# An antibody Fv against 4a-hydroxytetrahydrobiopterin dehydratase

The target was a 4a-hydroxytetrahydrobiopterin dehydratase from Gammaproteobacteria, possibly a single domain of it. No antibody described here was made or assayed; all structures and binding effects are predictions.

Target sequence: MTTHWTEVGNPPRMEARFDFDSYDELSQFLDRAAALSEERDVHADMSFDRQSVRMKLHAPSREEGFTEGQQGLAAALERLASGETA

Starting Fv: VH: EVQLVESGGGLVQPGKSLKLSCEASGFTSNAYYSHWVRQAPGRGLESVAYITSDGGSTKYADAVKGRFTVSRDNAKNLLFLQMNILKSEDTAMYYCARGKYFFRYWGQGTMVTVSS VL: DIQMTQSPSSLPASLGDRVTINCQASQDIDLYVNWYQQKPGKAPKLLIYYAGLLADGVPSRFSGSGSGRDSSFTISSLESEDIGSYYCQQAKSSQATFGPGTKLEIK

Structure prediction before any mutation:
Amino acid sequence: MTTHWTEVGNPPRMEARFDFDSYDELSQFLDRAAALSEERDVHADMSFDRQSVRMKLHAPSREEGFTEGQQGLAAALERLASGETA
Amino acid sequence: EVQLVESGGGLVQPGKSLKLSCEASGFTSNAYYSHWVRQAPGRGLESVAYITSDGGSTKYADAVKGRFTVSRDNAKNLLFLQMNILKSEDTAMYYCARGKYFFRYWGQGTMVTVSS
Amino acid sequence: DIQMTQSPSSLPASLGDRVTINCQASQDIDLYVNWYQQKPGKAPKLLIYYAGLLADGVPSRFSGSGSGRDSSFTISSLESEDIGSYYCQQAKSSQATFGPGTKLEIK
């Protein structure tokens, strides 16, 4: 499985693009992703395009980097996108 | 196939209470934001309440704050709307809907009529 | 709360017409606007999400555009099955709000 997350910028941010074969798959992913975000109280910036979603997580500062919660959310979303149960 | 079915509507006198249910079937998980949306006869759509997937947060329209309570039982695939101190202006078709960013899934509605 | 307005409230049109419905939010909602069709006696149906994205199975004669406070919905060539009411809805905040609706009638 290839990770969807890449790290860019200064201060750093993580970005991911998730692509789906159908609108129904996108819709189900988005609702499940929202539940994971709610559970962890960590929320990514989102933008939609066709049957895809791009997500961004911004590190609080260069010195601190990504929080444990942000890293946990990114990993959970990666598992969700790969078809694993989170 | 996924489905939402509302129930519990009916004719009720002002000041009384009624509890609506929405049963979900065919979904692979209950991790969805859920909404109650109502429509008075001949009128437009009005969002009434929502509840987050785990039930940890709720929000209400001003017109129903303090009178209505949304809740869910994820083990039973149920969403509820407890409606207290009903008023004639609460007369409407009540829909349940699912979706965080757009309402992909809707039930067919249950009618609530509040009349003397 | 974010309030939505919608114009026109009633829209008589002829088959084959290009029909445009406008929606305005009380504050910036970016691209977070959706459009629903409601046929008489039926539940609403999602047509357009995120300002301009077509929901699965929706005919290509339907389109949407807009950003910020202003958005629009267009039917490129009106067909008889398009009668009904149309609602915009903001999804910027978690508490959704709908426009007042546009009743589309075929003349």

Numbering is sequential along each chain. In the starting design, heavy CDR-H1 and CDR-H3 lay against the target's helical surface around Asp31, with heavy Tyr101 and Phe102 on target Leu30 and Phe48. The light chain covered the target strand from Met46 to Phe48 and the following loop.

## 1. Light L53D

When light L53D was introduced, predicted binding declined sharply. Leu53, in CDR-L2, had rested on target Phe48 and Asp49. Aspartate probably sacrificed nonpolar contact while bringing like charges together.

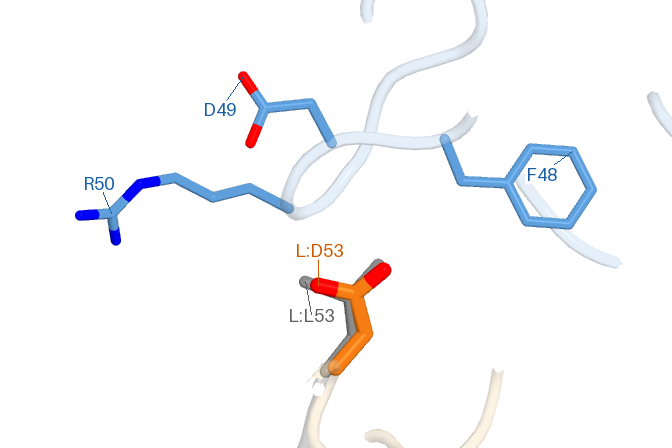
Light L53D overlaid on the earlier pose near target Phe48, Asp49 and Arg50, with old side chain gray, new orange and target residues blue. Dashes in these pictures mark polar contacts in a single prediction; only those that persist from model to model count as bonds in the text.

## 2. Heavy S29G + R104E

Heavy S29G + R104E gave a much worse predicted binder. Ser29 had grazed target Arg32, while Arg104 lay against target Tyr23 and formed a salt bridge with Asp24. Glutamate could not keep that bridge, but glycine may also have loosened CDR-H1.

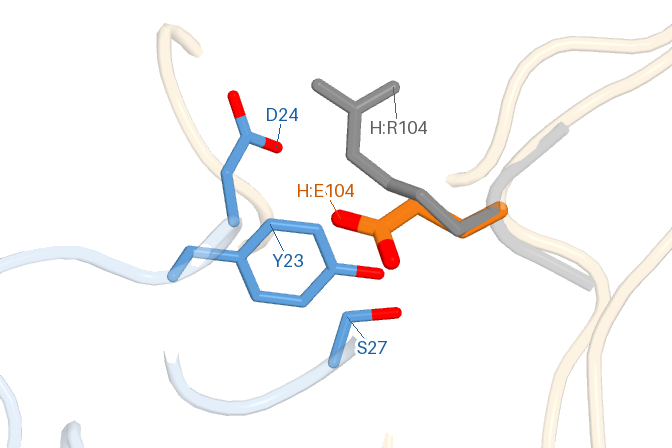
Heavy R104E overlaid on the earlier pose near target Tyr23, Asp24 and Ser27.

## 3. Heavy A31M + light D56W

Heavy A31M + light D56W made modelled binding far weaker. Heavy Ala31 had brushed target Asp31 and Arg32, and light Asp56 had touched target Tyr23. Either larger replacement could have crowded the interface.

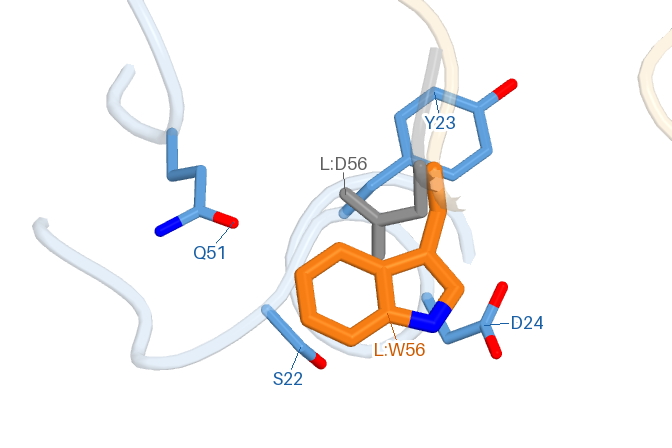
Light D56W overlaid on the earlier pose near target Tyr23 and Asp24.

## 4. Heavy A31G + light D30S

With heavy A31G + light D30S, computed binding fell steeply. Heavy Ala31 had been peripheral and light Asp30 had no persistent target contact, so the contacts did not explain the loss.

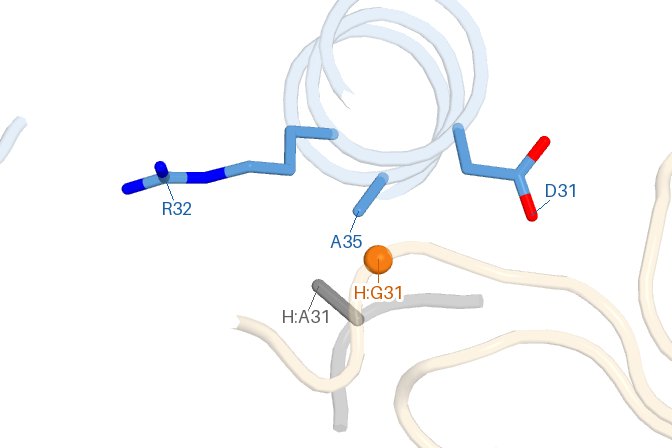
Heavy A31G overlaid on the earlier pose near target Asp31, Arg32 and Ala35.

## 5. Heavy Y32R + light Y49K

Heavy Y32R + light Y49K yielded a far poorer predicted binder. Heavy Tyr32 had leaned on target Gln28 and Asp31. Light Tyr49, a framework residue, had covered target Tyr23 and Phe48 and hydrogen-bonded to the Arg50 backbone. Flexible cations were probably poor substitutes for these flat rings.

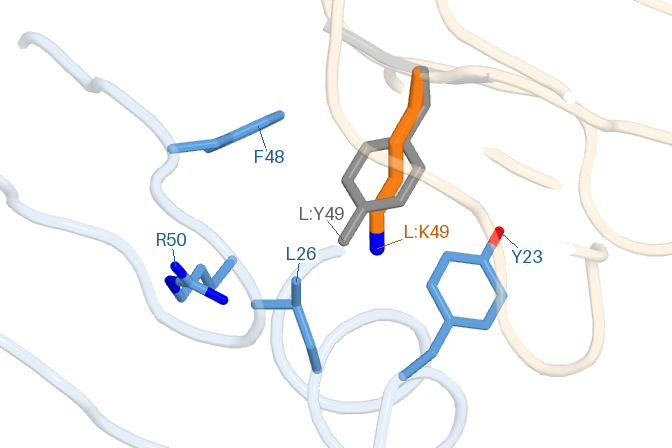
Light Y49K overlaid on the earlier pose near target Tyr23, Phe48 and Arg50.

## 6. Heavy K100A + light Y50L

Heavy K100A + light Y50L weakened predicted binding. Heavy Lys100 had touched target Ala34 and made a backbone hydrogen bond to Asp31, while light Tyr50 lay over target Ser47 and Phe48. Alanine could in principle retain the bond, so lost packing at either site seemed likelier.

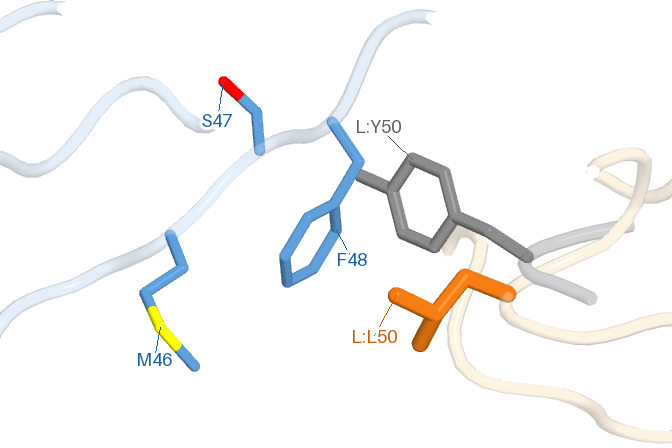
Light Y50L beside target Met46, Ser47 and Phe48.

## 7. Light Y32F

When light Y32F entered the current lead, predicted binding dropped markedly. Tyr32 had hydrogen-bonded to the backbone of target Met46. Phenylalanine lacks the necessary hydroxyl, suggesting that this design depended on the bond.

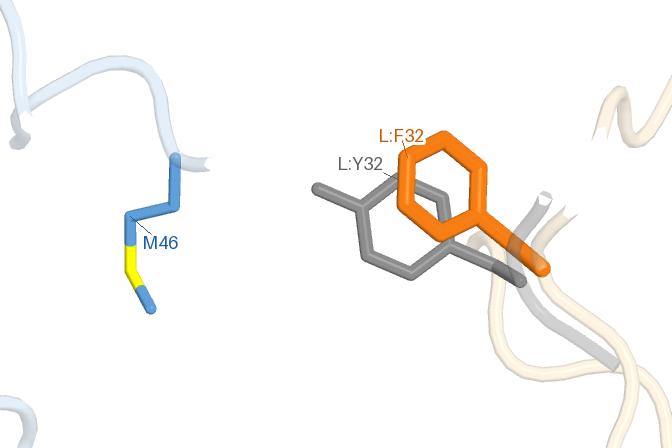
Light Y32F overlaid on the earlier pose near target Met46.

## 8. Heavy S29R + S53D

Heavy S29R + S53D produced a much worse binder in the model. The serines had only skimmed target Arg32 and Ala35, respectively. Either new charge might have been unwelcome, and no reliable pose emerged to distinguish them.

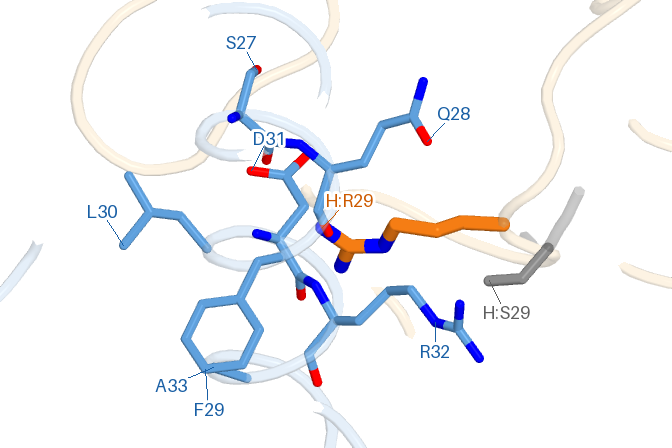
Heavy S29R overlaid on the earlier pose near target Ser27 through Ala33.

## 9. Heavy A31P + F102Y + light Y32F

Heavy A31P + F102Y + light Y32F made predicted binding weaker. Heavy Phe102 had nestled among target Tyr23, Leu30 and Phe48, where an added hydroxyl might fit poorly. Proline also constrained CDR-H1, and light Y32F had already been costly alone.

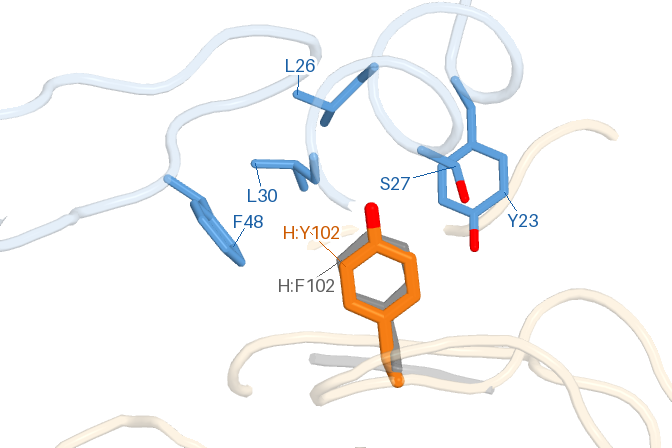
Heavy F102Y overlaid on the earlier pose near target Tyr23, Leu30 and Phe48.

## 10. Light Y32L + Y50W

With light Y32L + Y50W, computed binding declined. Leucine could not reproduce the hydrogen bond to target Met46, and tryptophan placed a larger ring where tyrosine had met target Ser47 and Phe48. Either could have been responsible.

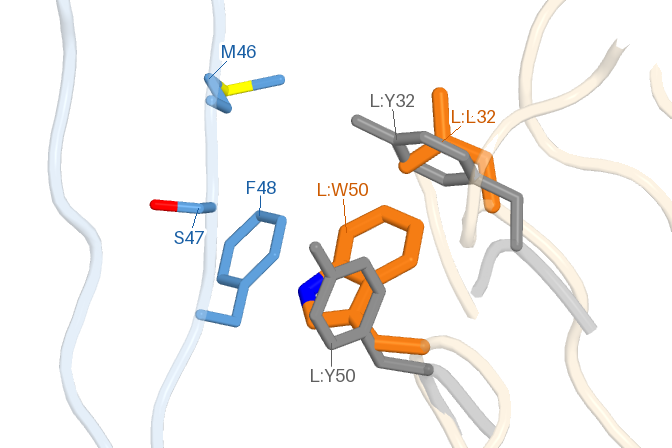
Light Y32L + Y50W beside target Met46, Ser47 and Phe48.

## 11. Heavy S57I + light Q95F

Heavy S57I + light Q95F gave a far better predicted binder, which became the current lead. Neither original residue had engaged the target consistently. Heavy Ile57, in CDR-H2, now lay against target Glu38 and Glu39, plausibly using their nonpolar stems. Light Phe95 remained without steady contact, though an indirect contribution was possible.

The interface also shifted. Heavy Tyr32 reached target Ser27, and heavy Tyr33 and Tyr50 gained hydrogen bonds to the target Ala35 backbone and Glu38, respectively. Light Tyr49 lost its bond to target Arg50, light Leu53 left Phe48, and light Asp56 left Tyr23.

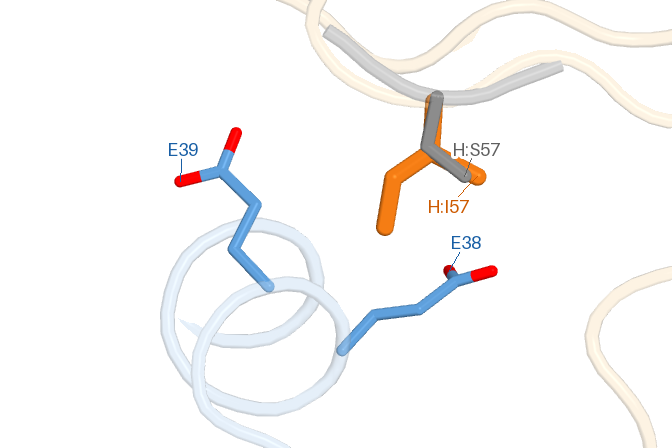
Heavy S57I beside target Glu38 and Glu39, with the old binder overlaid on the new pose.

## 12. Heavy F102K

Heavy F102K made modelled binding much weaker. Lysine replaced the ring among target Tyr23, Leu30 and Phe48, and burying a charge in that hydrophobic patch was the likely penalty.

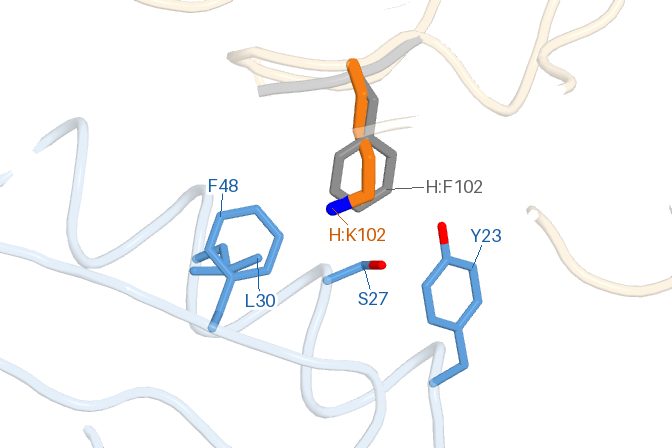
Heavy F102K overlaid on the earlier pose near target Tyr23, Leu30 and Phe48.

## 13. Heavy D54N + G56R + K100R

When heavy D54N + G56R + K100R was introduced, predicted binding improved, and the candidate became the current lead. Asp54 had sat close to the like-charged target Glu39; Asn54 hydrogen-bonded to it instead. Arg56 added packing and a salt bridge to Glu39, where glycine had offered no lasting contact. Arg100 preserved lysine's contacts with target Asp31 and Ala34. Better charge complementarity around Glu39 was the plausible explanation.

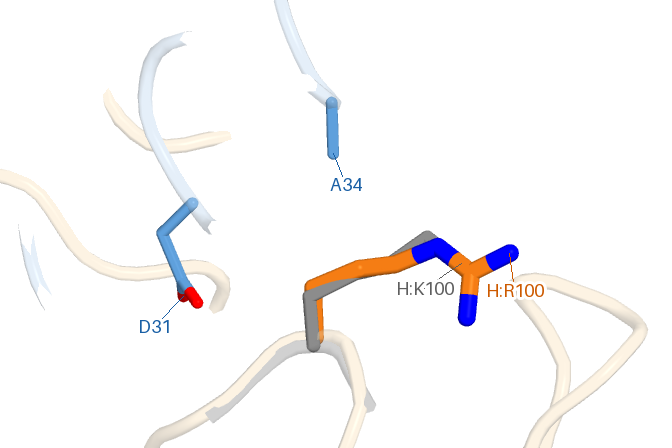
Heavy K100R beside target Asp31 and Ala34.

## 14. Heavy F102M

Heavy F102M brought essentially no change in predicted binding and was not retained. Methionine kept contact with target Phe48 but lost Tyr23 and Leu30. Set against the lysine result, this suggested that nonpolar character mattered more than aromaticity.

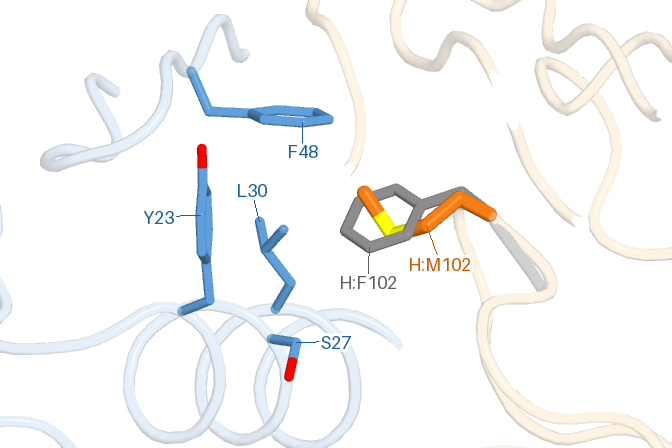
Heavy F102M beside target Tyr23, Leu30 and Phe48.

## 15. Heavy S29R + R100K

Heavy S29R + R100K left computed binding about the same, and the current lead stood. Ser29 had by now been hydrogen-bonding to target Gln28; Arg29 lost that bond and approached the like-charged target Arg32. Lys100 matched arginine's contacts. Gains elsewhere, including heavy Tyr32 bonding to target Ser27, may have offset the losses.

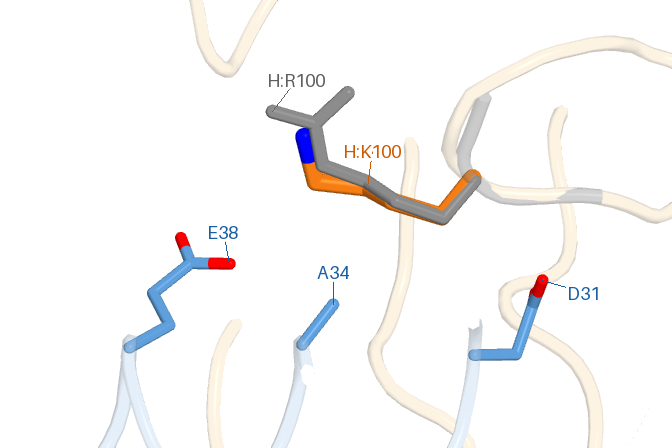
Heavy R100K beside target Asp31, Ala34 and Glu38.

## 16. Heavy S53N

With heavy S53N, predicted binding improved, giving a new current lead. Serine had grazed target Ala35; asparagine also reached Asp31 and Arg32, though only lightly. Heavy Tyr32 gained a hydrogen bond to target Ser27, so the benefit may have been indirect.

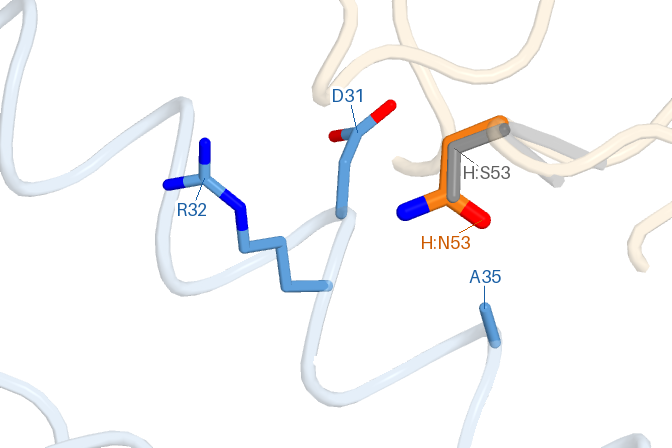
Heavy S53N beside target Asp31, Arg32 and Ala35.

## 17. Heavy R104D + light Y32F

Heavy R104D + light Y32F gave a better predicted binder and was carried forward. Heavy Asp104 traded arginine's packing and its salt bridge to target Asp24 for a hydrogen bond to target Tyr23. Light Phe32 still rested on target Met46 without bonding to its backbone. Heavy Thr28 and Ser29 lost hydrogen bonds to target Gln28.

These contacts did not readily explain the gain. Light Y32F, and an acid at heavy 104, had both appeared in earlier losses; the strengthened CDR-H2 contacts may have made the old bonds dispensable.

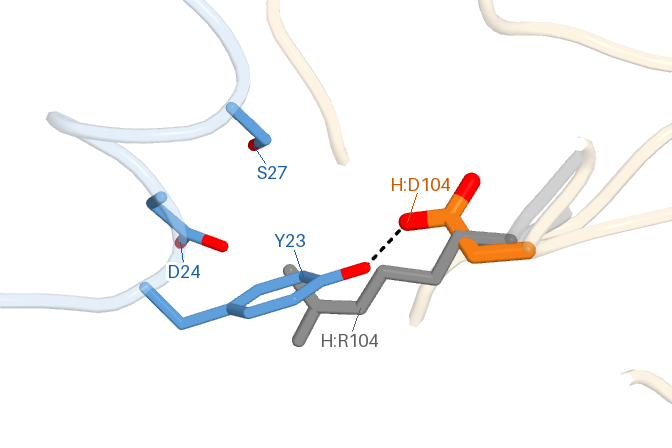
Heavy R104D beside target Tyr23, Asp24 and Ser27.

## 18. Heavy R56N + G99I

Heavy R56N + G99I made predicted binding far weaker, and the current lead stood. Asparagine could not sustain the salt bridge to target Glu39. Isoleucine might also have crowded CDR-H3, where Gly99 had just brushed target Asp31.

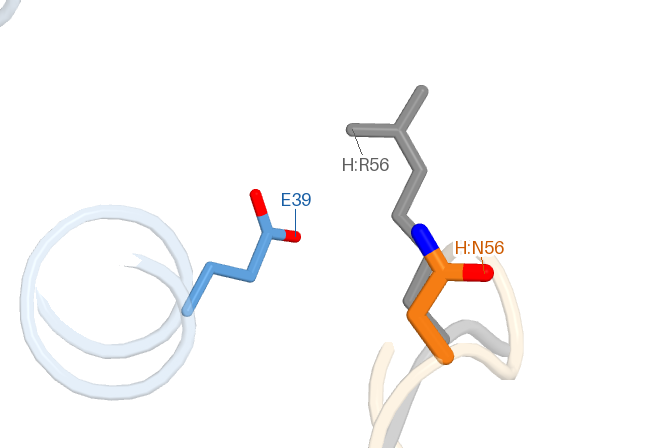
Heavy R56N overlaid on the earlier pose near target Glu39.

## What the target wants from a binder

Candidate 17 was the best overall, with a confidently modelled interface and far stronger predicted binding than the start. It carried heavy S53N + D54N + G56R + S57I + K100R + R104D and light Y32F + Q95F.

Final Fv: VH: EVQLVESGGGLVQPGKSLKLSCEASGFTSNAYYSHWVRQAPGRGLESVAYITNNGRITKYADAVKGRFTVSRDNAKNLLFLQMNILKSEDTAMYYCARGRYFFDYWGQGTMVTVSS VL: DIQMTQSPSSLPASLGDRVTINCQASQDIDLFVNWYQQKPGKAPKLLIYYAGLLADGVPSRFSGSGSGRDSSFTISSLESEDIGSYYCQQAKSSFATFGPGTKLEIK

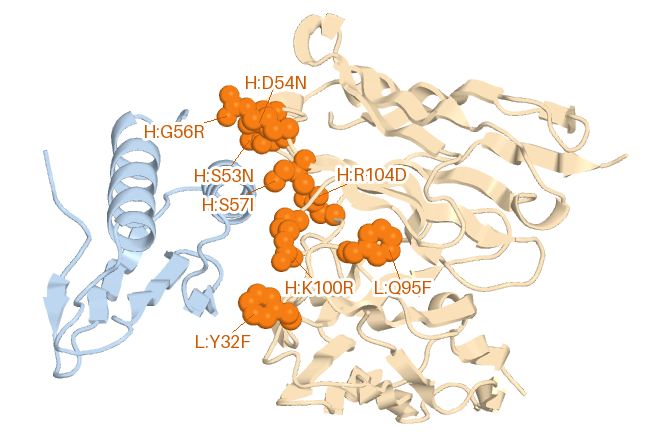
The final complex, with target pale blue, binder pale orange and side chains changed from the start as orange spheres.

The predictions favored nonpolar cover for the target's Tyr23, Leu30, Met46 and Phe48. Heavy Tyr101 and Phe102 and light Phe32, Tyr49, Tyr50 and Leu53 shared that task, with methionine tolerated at heavy 102. Along the helical surface, they favored heavy Tyr32 and Tyr33 near target Asp31, and lysine or arginine at heavy 100.

Around target Glu38 and Glu39, the favored heavy residues were hydrogen-bond donors (Tyr33, Tyr50, Asn54), cations (Arg56, Lys59) and nonpolar Ile57. Asparagine helped at heavy 53, while the preferences at heavy 104 and light 32 appeared to depend on context. The predictions argued most directly against charges beside the hydrophobic patch, as with heavy F102K and light L53D, and more tentatively against an acid facing target Glu39.